# Side-chain swaps in a minibinder against a DUF4326 protein

The binder covered a surface made mostly of loops, where arginines lay among aromatic and small nonpolar side chains. This surface belonged to a DUF4326 domain-containing protein from Mycobacteriaceae.

Target sequence: MPERIQRKRTAGWRMPEDTIYVGRPTKWGNPLFVVGGTVCGRPWSAVREQPLRVGVRRVGDEVAYSCHAPAHLAIEHAVDLFRTYCNVERRDYPDEFAKWLTPLRGHDLACWCSLDAPCHADVLLELANG

The starting design was a helical minibinder of 75 residues: NYDEFLLERYKGFSEEEKVKVLMQIQKELKKEGVDDDLSEKDFKEILKEFNEEFGPQGYSKSEIFLMAIYMLKPQ

In silico complex, binder last:
């Protein structure tokens, strides 16, 4: 079964064969990122629909969705938002979504995240292979 | 988006300037308890390895530099 791989922060580390890096800035990267416990990213409305909803603050093109302390909750929320983003894209743009996702099917997926922590790669594995 | 912001911020940086940026990011993260200890030589080797890995996949040198930044800053 395809698995999540933690890419190591060391010189000389080699990616296993048939493994795809899915972190930023690849097209599979999580557009939601965490800074100091704050989950940030482009709002769905700025991409395809209506302007910002009430209560969402804008930082350039990016908005703050939530502020958490401790940071592990922000990471969980960023992954939850990534899952929601994927579900909306699959519902509303199924052919584009399938084309974007299909290259990942059957491959192990690599990102920097600790295997102890939730990662958007878990969402990608589930969607591509389930 | 944030990737585009970073690409513009570091546009035209030499490889040596990129290594210094990575060293500075690591130094700032050490203040927050991140215990990475990569040297300038390590960053040069990592950038070289990333270019060898991702260049054939069509990523630009700038995009590969972002990969190294994201290596240091957890998502």
């Amino acid at each position: 079964m395809p698995e999540r791989i933690q890419r190591k922060r060391t010189a000389g580390w080699r990616m296993p064969e048939d493994t795809i890096y899915v972190g930023r800035p690849t097209k599979w990267g999580n557009p939601l990122f965490v800074v100091g416990g704050t989950v940030c990213g482009r709002p769905w409305s700025a991409v395809r629909e209506q302007p910002l909803r009430v209560g969402v603050r804008r930082v350039g093109d990016e908005v703050a969705y939530s502020c958490h302390a401790p940071a592990h909750l922000a990471i969980e929320h960023a992954v939850d938002l990534f899952r929601t983003y994927c579900n909306v894209e699959r519902r509303d743009y199924p052919d584009e979504f399938a084309k974007w996702l299909t290259p990942l099917r059957g491959h192990d997926l690599a990102c920097w995240c600790s295997l102890d922590a939730p990662c958007h790669a878990d969402v990608l594995l589930e969607l591509a292979n389930g | 988006n944030y990737d585009e912001f970073l690409l513009e911020r570091y546009k035209g940086f030499s490889e040596e300037e990129k290594v210094k940026v990575l060293m500075q990011i690591q130094k700032e993260l050490k203040k927050e308890g991140v215990d990475d200890d990569l040297s300038e030589k390590d960053f040069k080797e990592i950038l070289k390895e990333f270019n060898e890995e991702f260049g054939p996949q069509g990523y630009s040198k700038s995009e590969i530099f972002l990969m190294a930044i994201y290596m240091l800053k957890p998502q």

All structures and binding effects described here were computed, not measured. Each mutant was compared with the parent, the best design up to that point, and every swap refers to the binder.

## M71W

With M71W applied, binding was predicted to weaken sharply. Met71, in the binder's fourth helix, had rested against target Arg9 and Trp112, its backbone hydrogen-bonded to that arginine. The mutant found no reliable binding position, perhaps because a rigid indole could not fit where a flexible chain had.

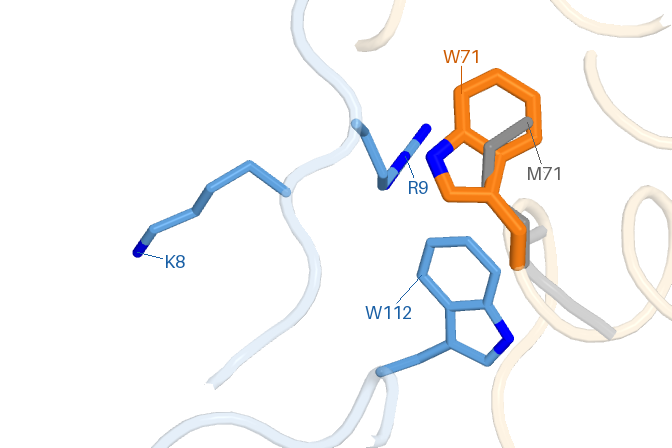
M71W is shown with the old side chain in gray, the new one in orange, and target Lys8, Arg9 and Trp112 in blue. These views use one predicted model apiece and draw its polar contacts as dashes; the description keeps to bonds found in a majority of the models.

## Y2K+D3N+E53D+Q75N

Modelling suggested that Y2K+D3N+E53D+Q75N hindered recognition of the target. Binder Lys2 still touched target Phe33 but lacked the backbone hydrogen bond to target Glu62, and neutral Asn3 gave up the salt bridge to target Arg24. Binder Asp53 kept the bridge to target Arg7, while Asn75 settled against target Val34 and Ile75. The lost polar contacts may have outweighed the gains, though no single swap could be blamed.

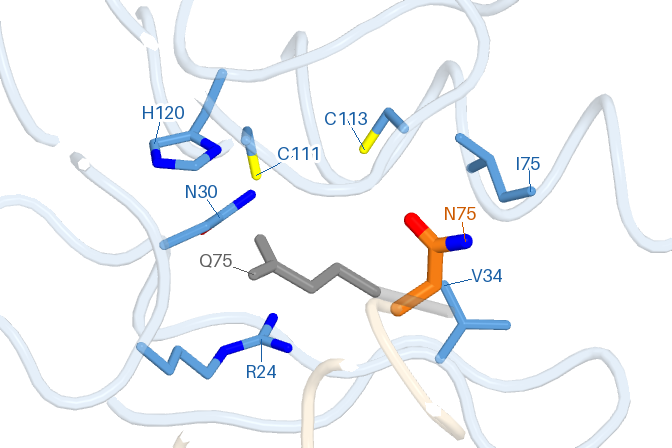
Q75N is shown with target residues including Arg24, Asn30, Val34 and Ile75.

## E53M

Consider E53M, which was expected to worsen binding greatly. Glu53, in the binder's third helix, had formed a salt bridge with target Arg7. Methionine offered similar reach without the charge, a likely reason that no dependable complex emerged.

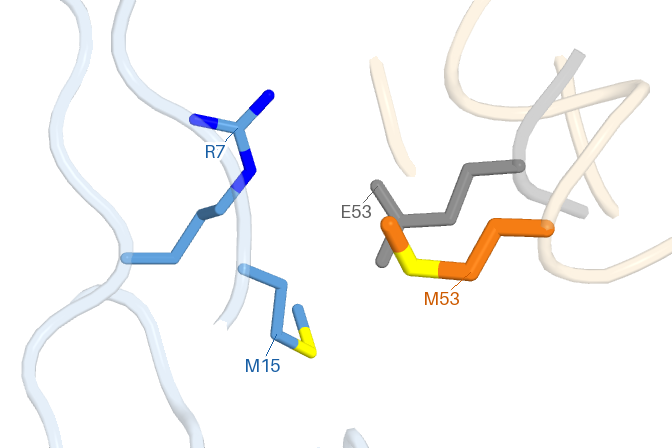
E53M is shown beside target Arg7 and Met15.

## Y59S

When Y59S was applied, predicted binding fell steeply. Tyr59, in a binder loop, had leaned on target Thr26, whereas serine, presumably too short, made no lasting contact. Binder Ile46 also parted from target Thr10.

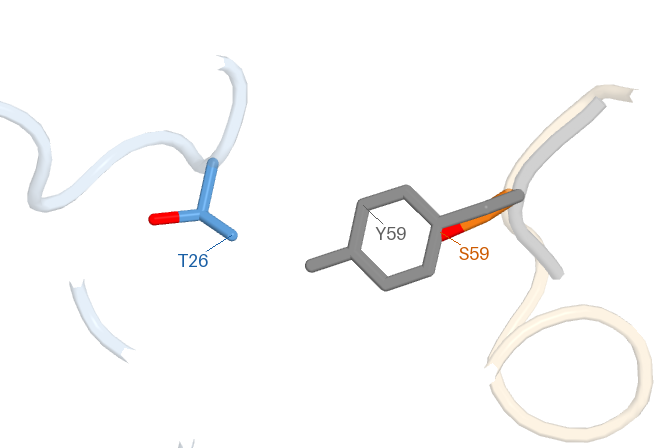
Y59S is shown beside target Thr26.

## E53D

The calculations suggested that E53D alone severely hindered recognition. Yet binder Asp53 bridged both Arg7 and Arg14 of the target, and binder Phe50 and Phe54 gained packing, so the contacts did not explain the loss. The same swap had been part of a less damaging combination, a hint that its effect depended on context.

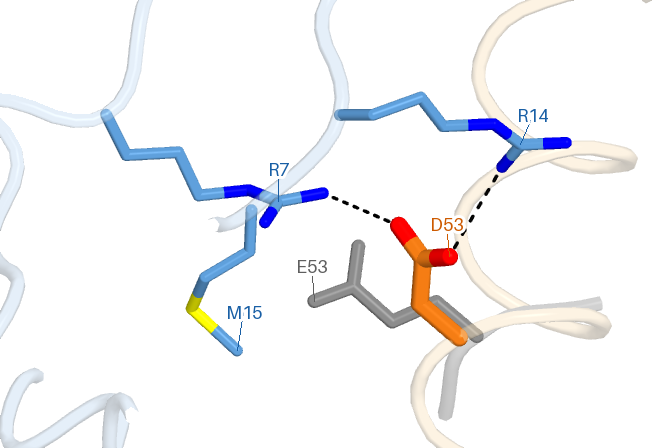
E53D is shown with target Arg7, Arg14 and Met15.

## D42N+F50V+E63P+M67W

The combination D42N+F50V+E63P+M67W was predicted to bind far worse. Binder Phe50 had met target Trp112, and binder Met67 had covered target Tyr21 and Pro25, while the other two positions only grazed the surface. The mutant could not be placed with confidence. Lost aromatic packing, added bulk or a proline in the fourth helix could each have contributed.

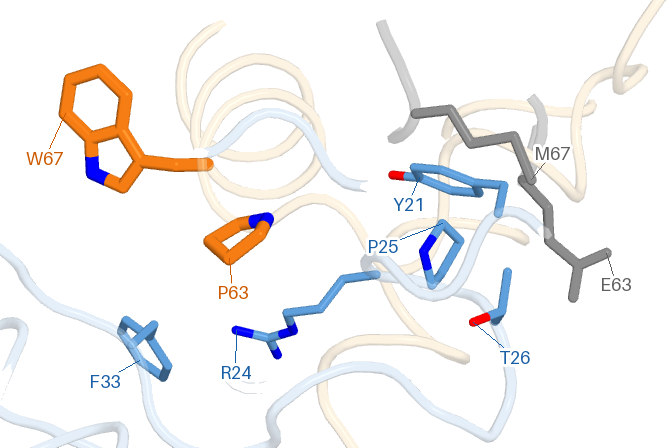
M67W and E63P are laid onto the parent's pose near target Tyr21, Arg24, Pro25, Thr26 and Phe33.

## Y2F

With Y2F, the hold on the target was expected to weaken. The ring, in the binder's first helix, still lay against target Phe33, but the backbone hydrogen bond to target Glu62 disappeared, as did packing between binder Asp3 and target Pro25. The tyrosine hydroxyl may have helped indirectly to position this end of the helix.

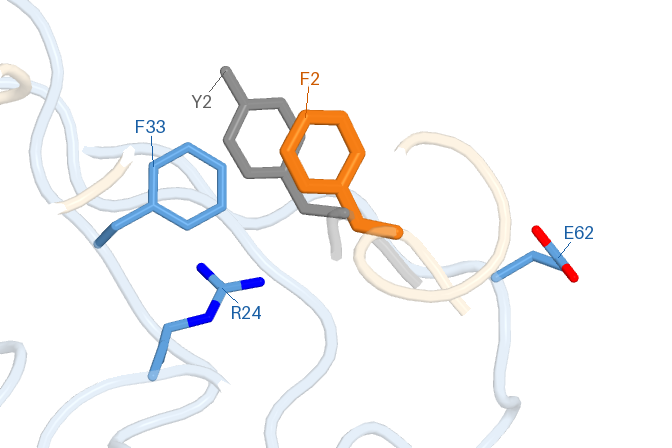
Y2F is shown with target Arg24, Phe33 and Glu62.

## M67Y

Modelling indicated that M67Y greatly impaired recognition. Binder Met67 had fitted against target Tyr21 and Pro25 from the fourth helix, and tyrosine left no convincing bound arrangement. Like the earlier mutant carrying tryptophan here, this was consistent with a site too tight for an aromatic ring.

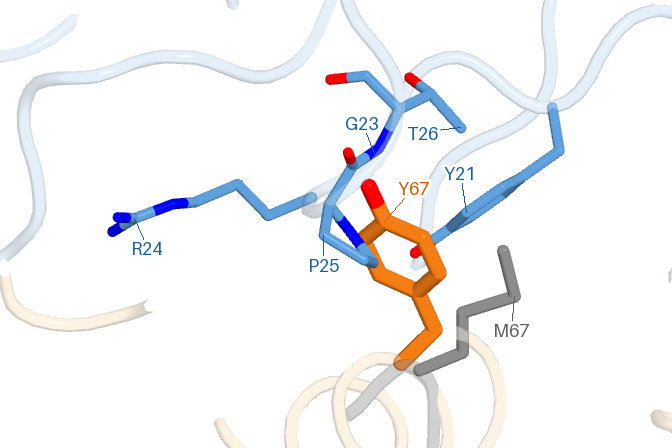
M67Y is laid onto the parent's pose near target Tyr21, Gly23, Arg24, Pro25 and Thr26.

## F5Y+L7I+R9K+L66V

Consider F5Y+L7I+R9K+L66V, which improved predicted binding and became the parent. In the binder's first helix, Ile7 reached target Pro25, where leucine had made no steady contact, while positions 5 and 9 stayed off the interface. Binder Val66 met the same proline, as Leu66 had. Binder Asp3 gained packing against target Arg24, and binder Tyr70 lost touch with the proline. The two β-branched side chains may have suited the proline's nonpolar ring, but no swap was tested alone.

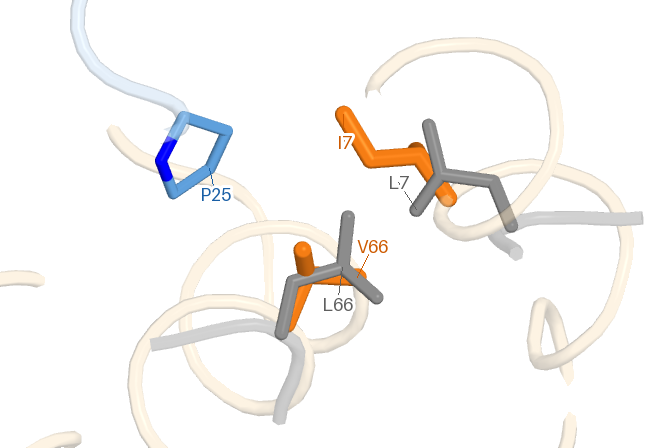
L66V and L7I are shown with target Pro25.

## D36N+F54A+E63A+L72Q

When D36N+F54A+E63A+L72Q was applied, computed binding weakened drastically. Asp36, in a binder loop, had paired with target Arg9, and binder Phe54 had lain against target Arg7 and Tyr21. The other two positions had been marginal. Removing a charge and a large ring together plausibly explained the lack of a credible complex, although their shares remained unknown.

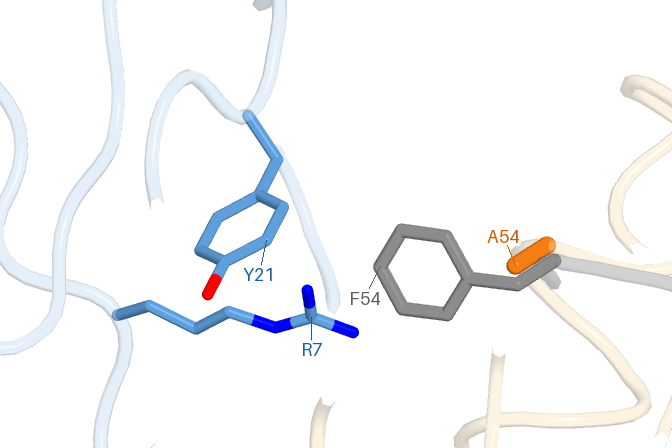
F54A is shown beside target Arg7 and Tyr21.

## M71I

The model suggested that M71I strongly hindered recognition. Methionine had packed against target Arg9 and Trp112, but with isoleucine the binder's placement became uncertain. Because both side chains are nonpolar and similar in size, shape probably mattered: isoleucine branches near the backbone and reaches less far.

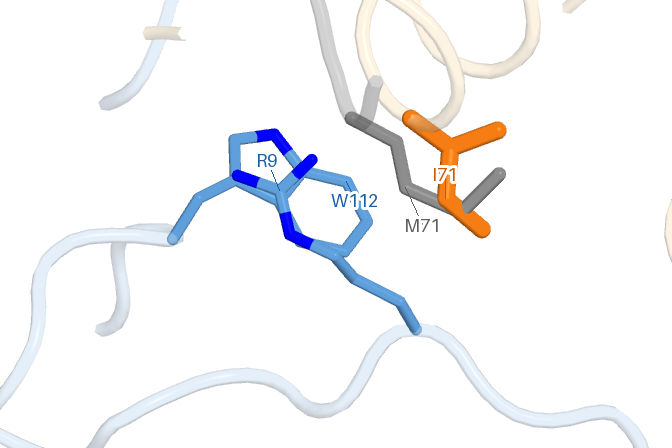
M71I is shown with target Arg9 and Trp112.

## Y70W

Take Y70W, which was predicted to improve binding and was carried forward. Tyr70, in the binder's fourth helix, had contacted target Arg24. Tryptophan kept that contact and added target Phe33, and binder Gln75 came against target Trp112. The broader ring apparently spanned the arginine and the phenylalanine, both good partners for an aromatic face.

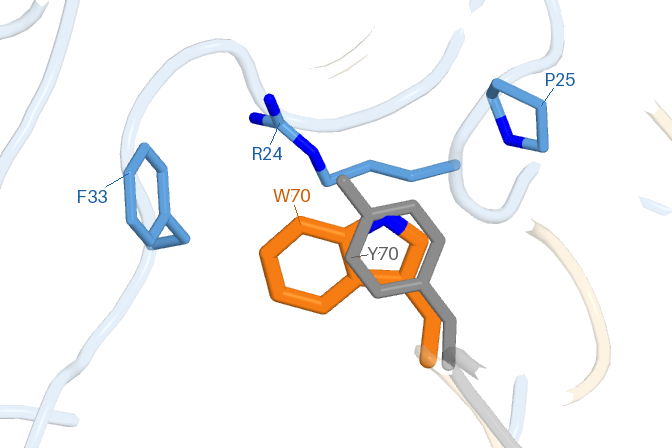
Y70W is shown with target Arg24, Pro25 and Phe33.

## L38Y

With L38Y in place, binding was expected to weaken. Leu38, in a binder loop, had only brushed target Arg9, whereas tyrosine packed against it and hydrogen-bonded to its backbone. However, binder Asn1 lost contact with target Arg42, and binder Ile46 with target Thr10. The local gain may have cost a better fit elsewhere.

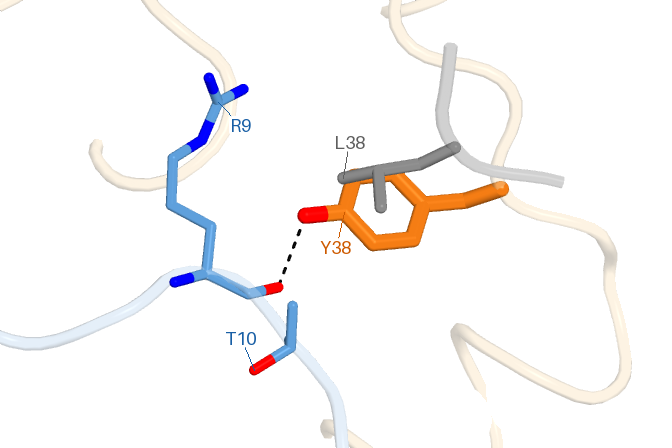
L38Y is shown beside target Arg9 and Thr10.

## M71Y

The calculations indicated that M71Y badly impaired recognition. Tyrosine preserved methionine's packing against target Arg9 and Trp112 and added hydrogen bonds with that arginine. Meanwhile, binder Asn1, Tyr2 and Glu45 lost their respective contacts with target Arg42, Val59 and Ala11. Together with the tryptophan and isoleucine results, this pointed to a site suited to a slender, flexible chain.

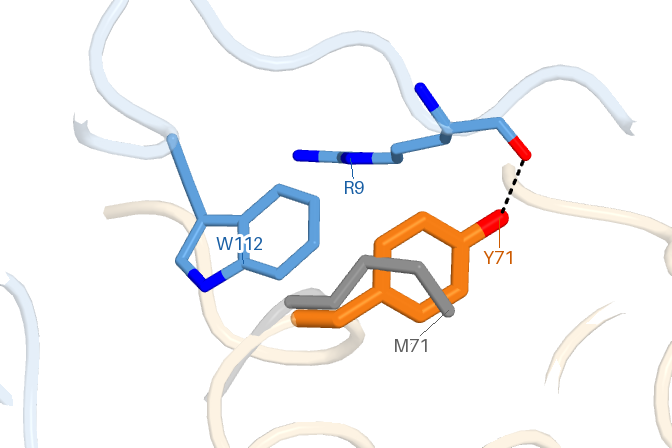
M71Y is shown with target Arg9 and Trp112.

## D3E

Consider D3E, which worsened predicted binding. Glutamate, in the binder's first helix, kept aspartate's packing against target Arg24 and Pro25 but lost the salt bridge to that arginine. The extra methylene probably carried the carboxylate out of position.

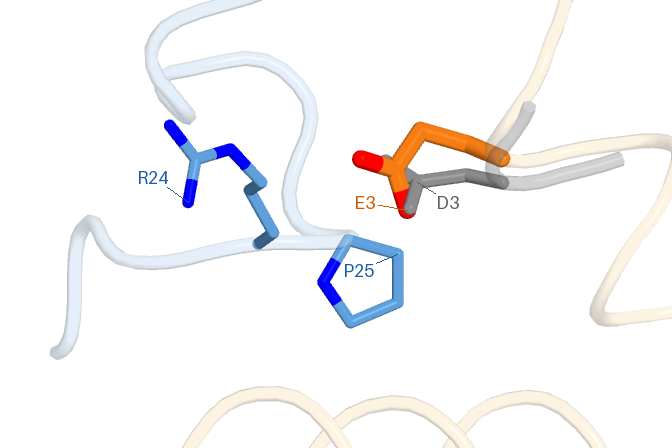
D3E is shown beside target Arg24 and Pro25.

## F50M

When F50M was applied, modelled binding strengthened, and the mutant became the parent. Met50, in the binder's third helix, met target Trp112 as phenylalanine had. The backbone of binder Met67 gained a hydrogen bond to that tryptophan, while binder Gln75 lost contact with it. A more pliable neighbor may have let the indole settle into the new bond.

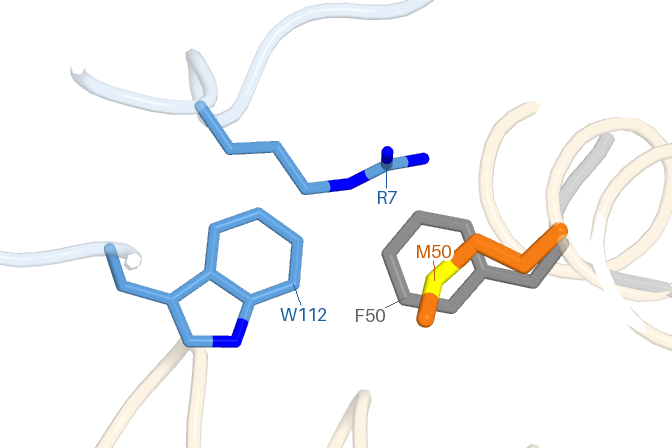
F50M is shown with target Arg7 and Trp112.

## E49W

Modelling suggested that E49W greatly hindered recognition. Glu49, in the binder's third helix, had touched target Ala11 and hydrogen-bonded to the backbone of target Gly12. Tryptophan instead met target Arg7, Tyr21 and Trp112, and the binder shifted. Its Ile46 left target Thr10 and Ala11, and its Met67 lost the bond to target Trp112. Accommodating the ring seemingly pulled the helix off this loop.

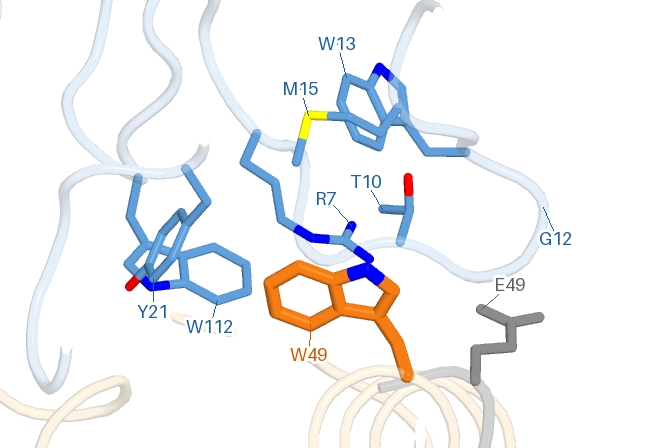
E49W is shown with target residues including Arg7, Thr10, Gly12, Tyr21 and Trp112.

## F5Y+L7I+R9K+F50M+L66V+Y70W

The best design carried these six swaps. It was predicted to bind far better than the starting design, with a confidently modelled interface.

Final sequence: NYDEYLIEKYKGFSEEEKVKVLMQIQKELKKEGVDDDLSEKDFKEILKEMNEEFGPQGYSKSEIFVMAIWMLKPQ

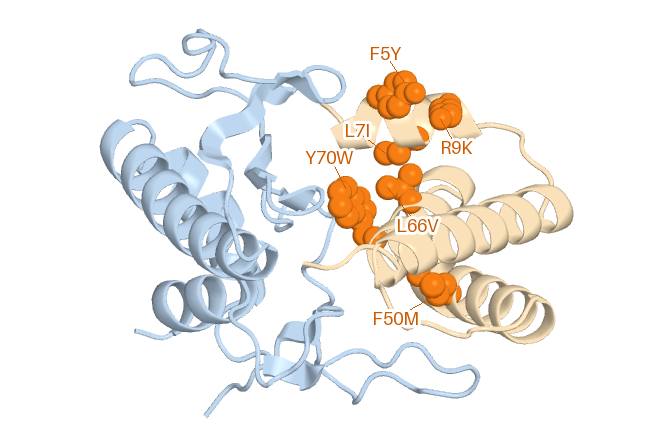
The whole final complex is shown with the target in pale blue, the binder in pale orange, and side chains that differ from the start as orange spheres.

## What the target wanted from a binder

The predictions favored acidic binder residues opposite the target's arginines: Asp3 for target Arg24, Asp36 for target Arg9, and Glu53 for target Arg7. Length mattered as well as charge, since exchanging aspartate and glutamate at position 3 or 53 was unfavorable.

For packing, they favored flexible methionines at binder positions 50, 67 and 71, around target Trp112, Tyr21, Pro25 and Arg9. Aromatic rings suited other sites, with binder Tyr2 and Trp70 on target Phe33 and binder Tyr59 on target Thr26. Binder Phe54 lay on target Arg7 and Tyr21, and binder Ile7 and Val66 on target Pro25, though these positions, like 36, were changed only in combinations. Binder Glu45, Ile46 and Glu49 held the target loop from Thr10 to Gly12.

The predictions disfavored large rings at binder positions 49, 67 and 71, isoleucine at 71, tyrosine at 38, and trimming either Tyr2 or Tyr59. A new local contact was a poor guide by itself, because several mutants gained one while giving up contacts elsewhere on the interface.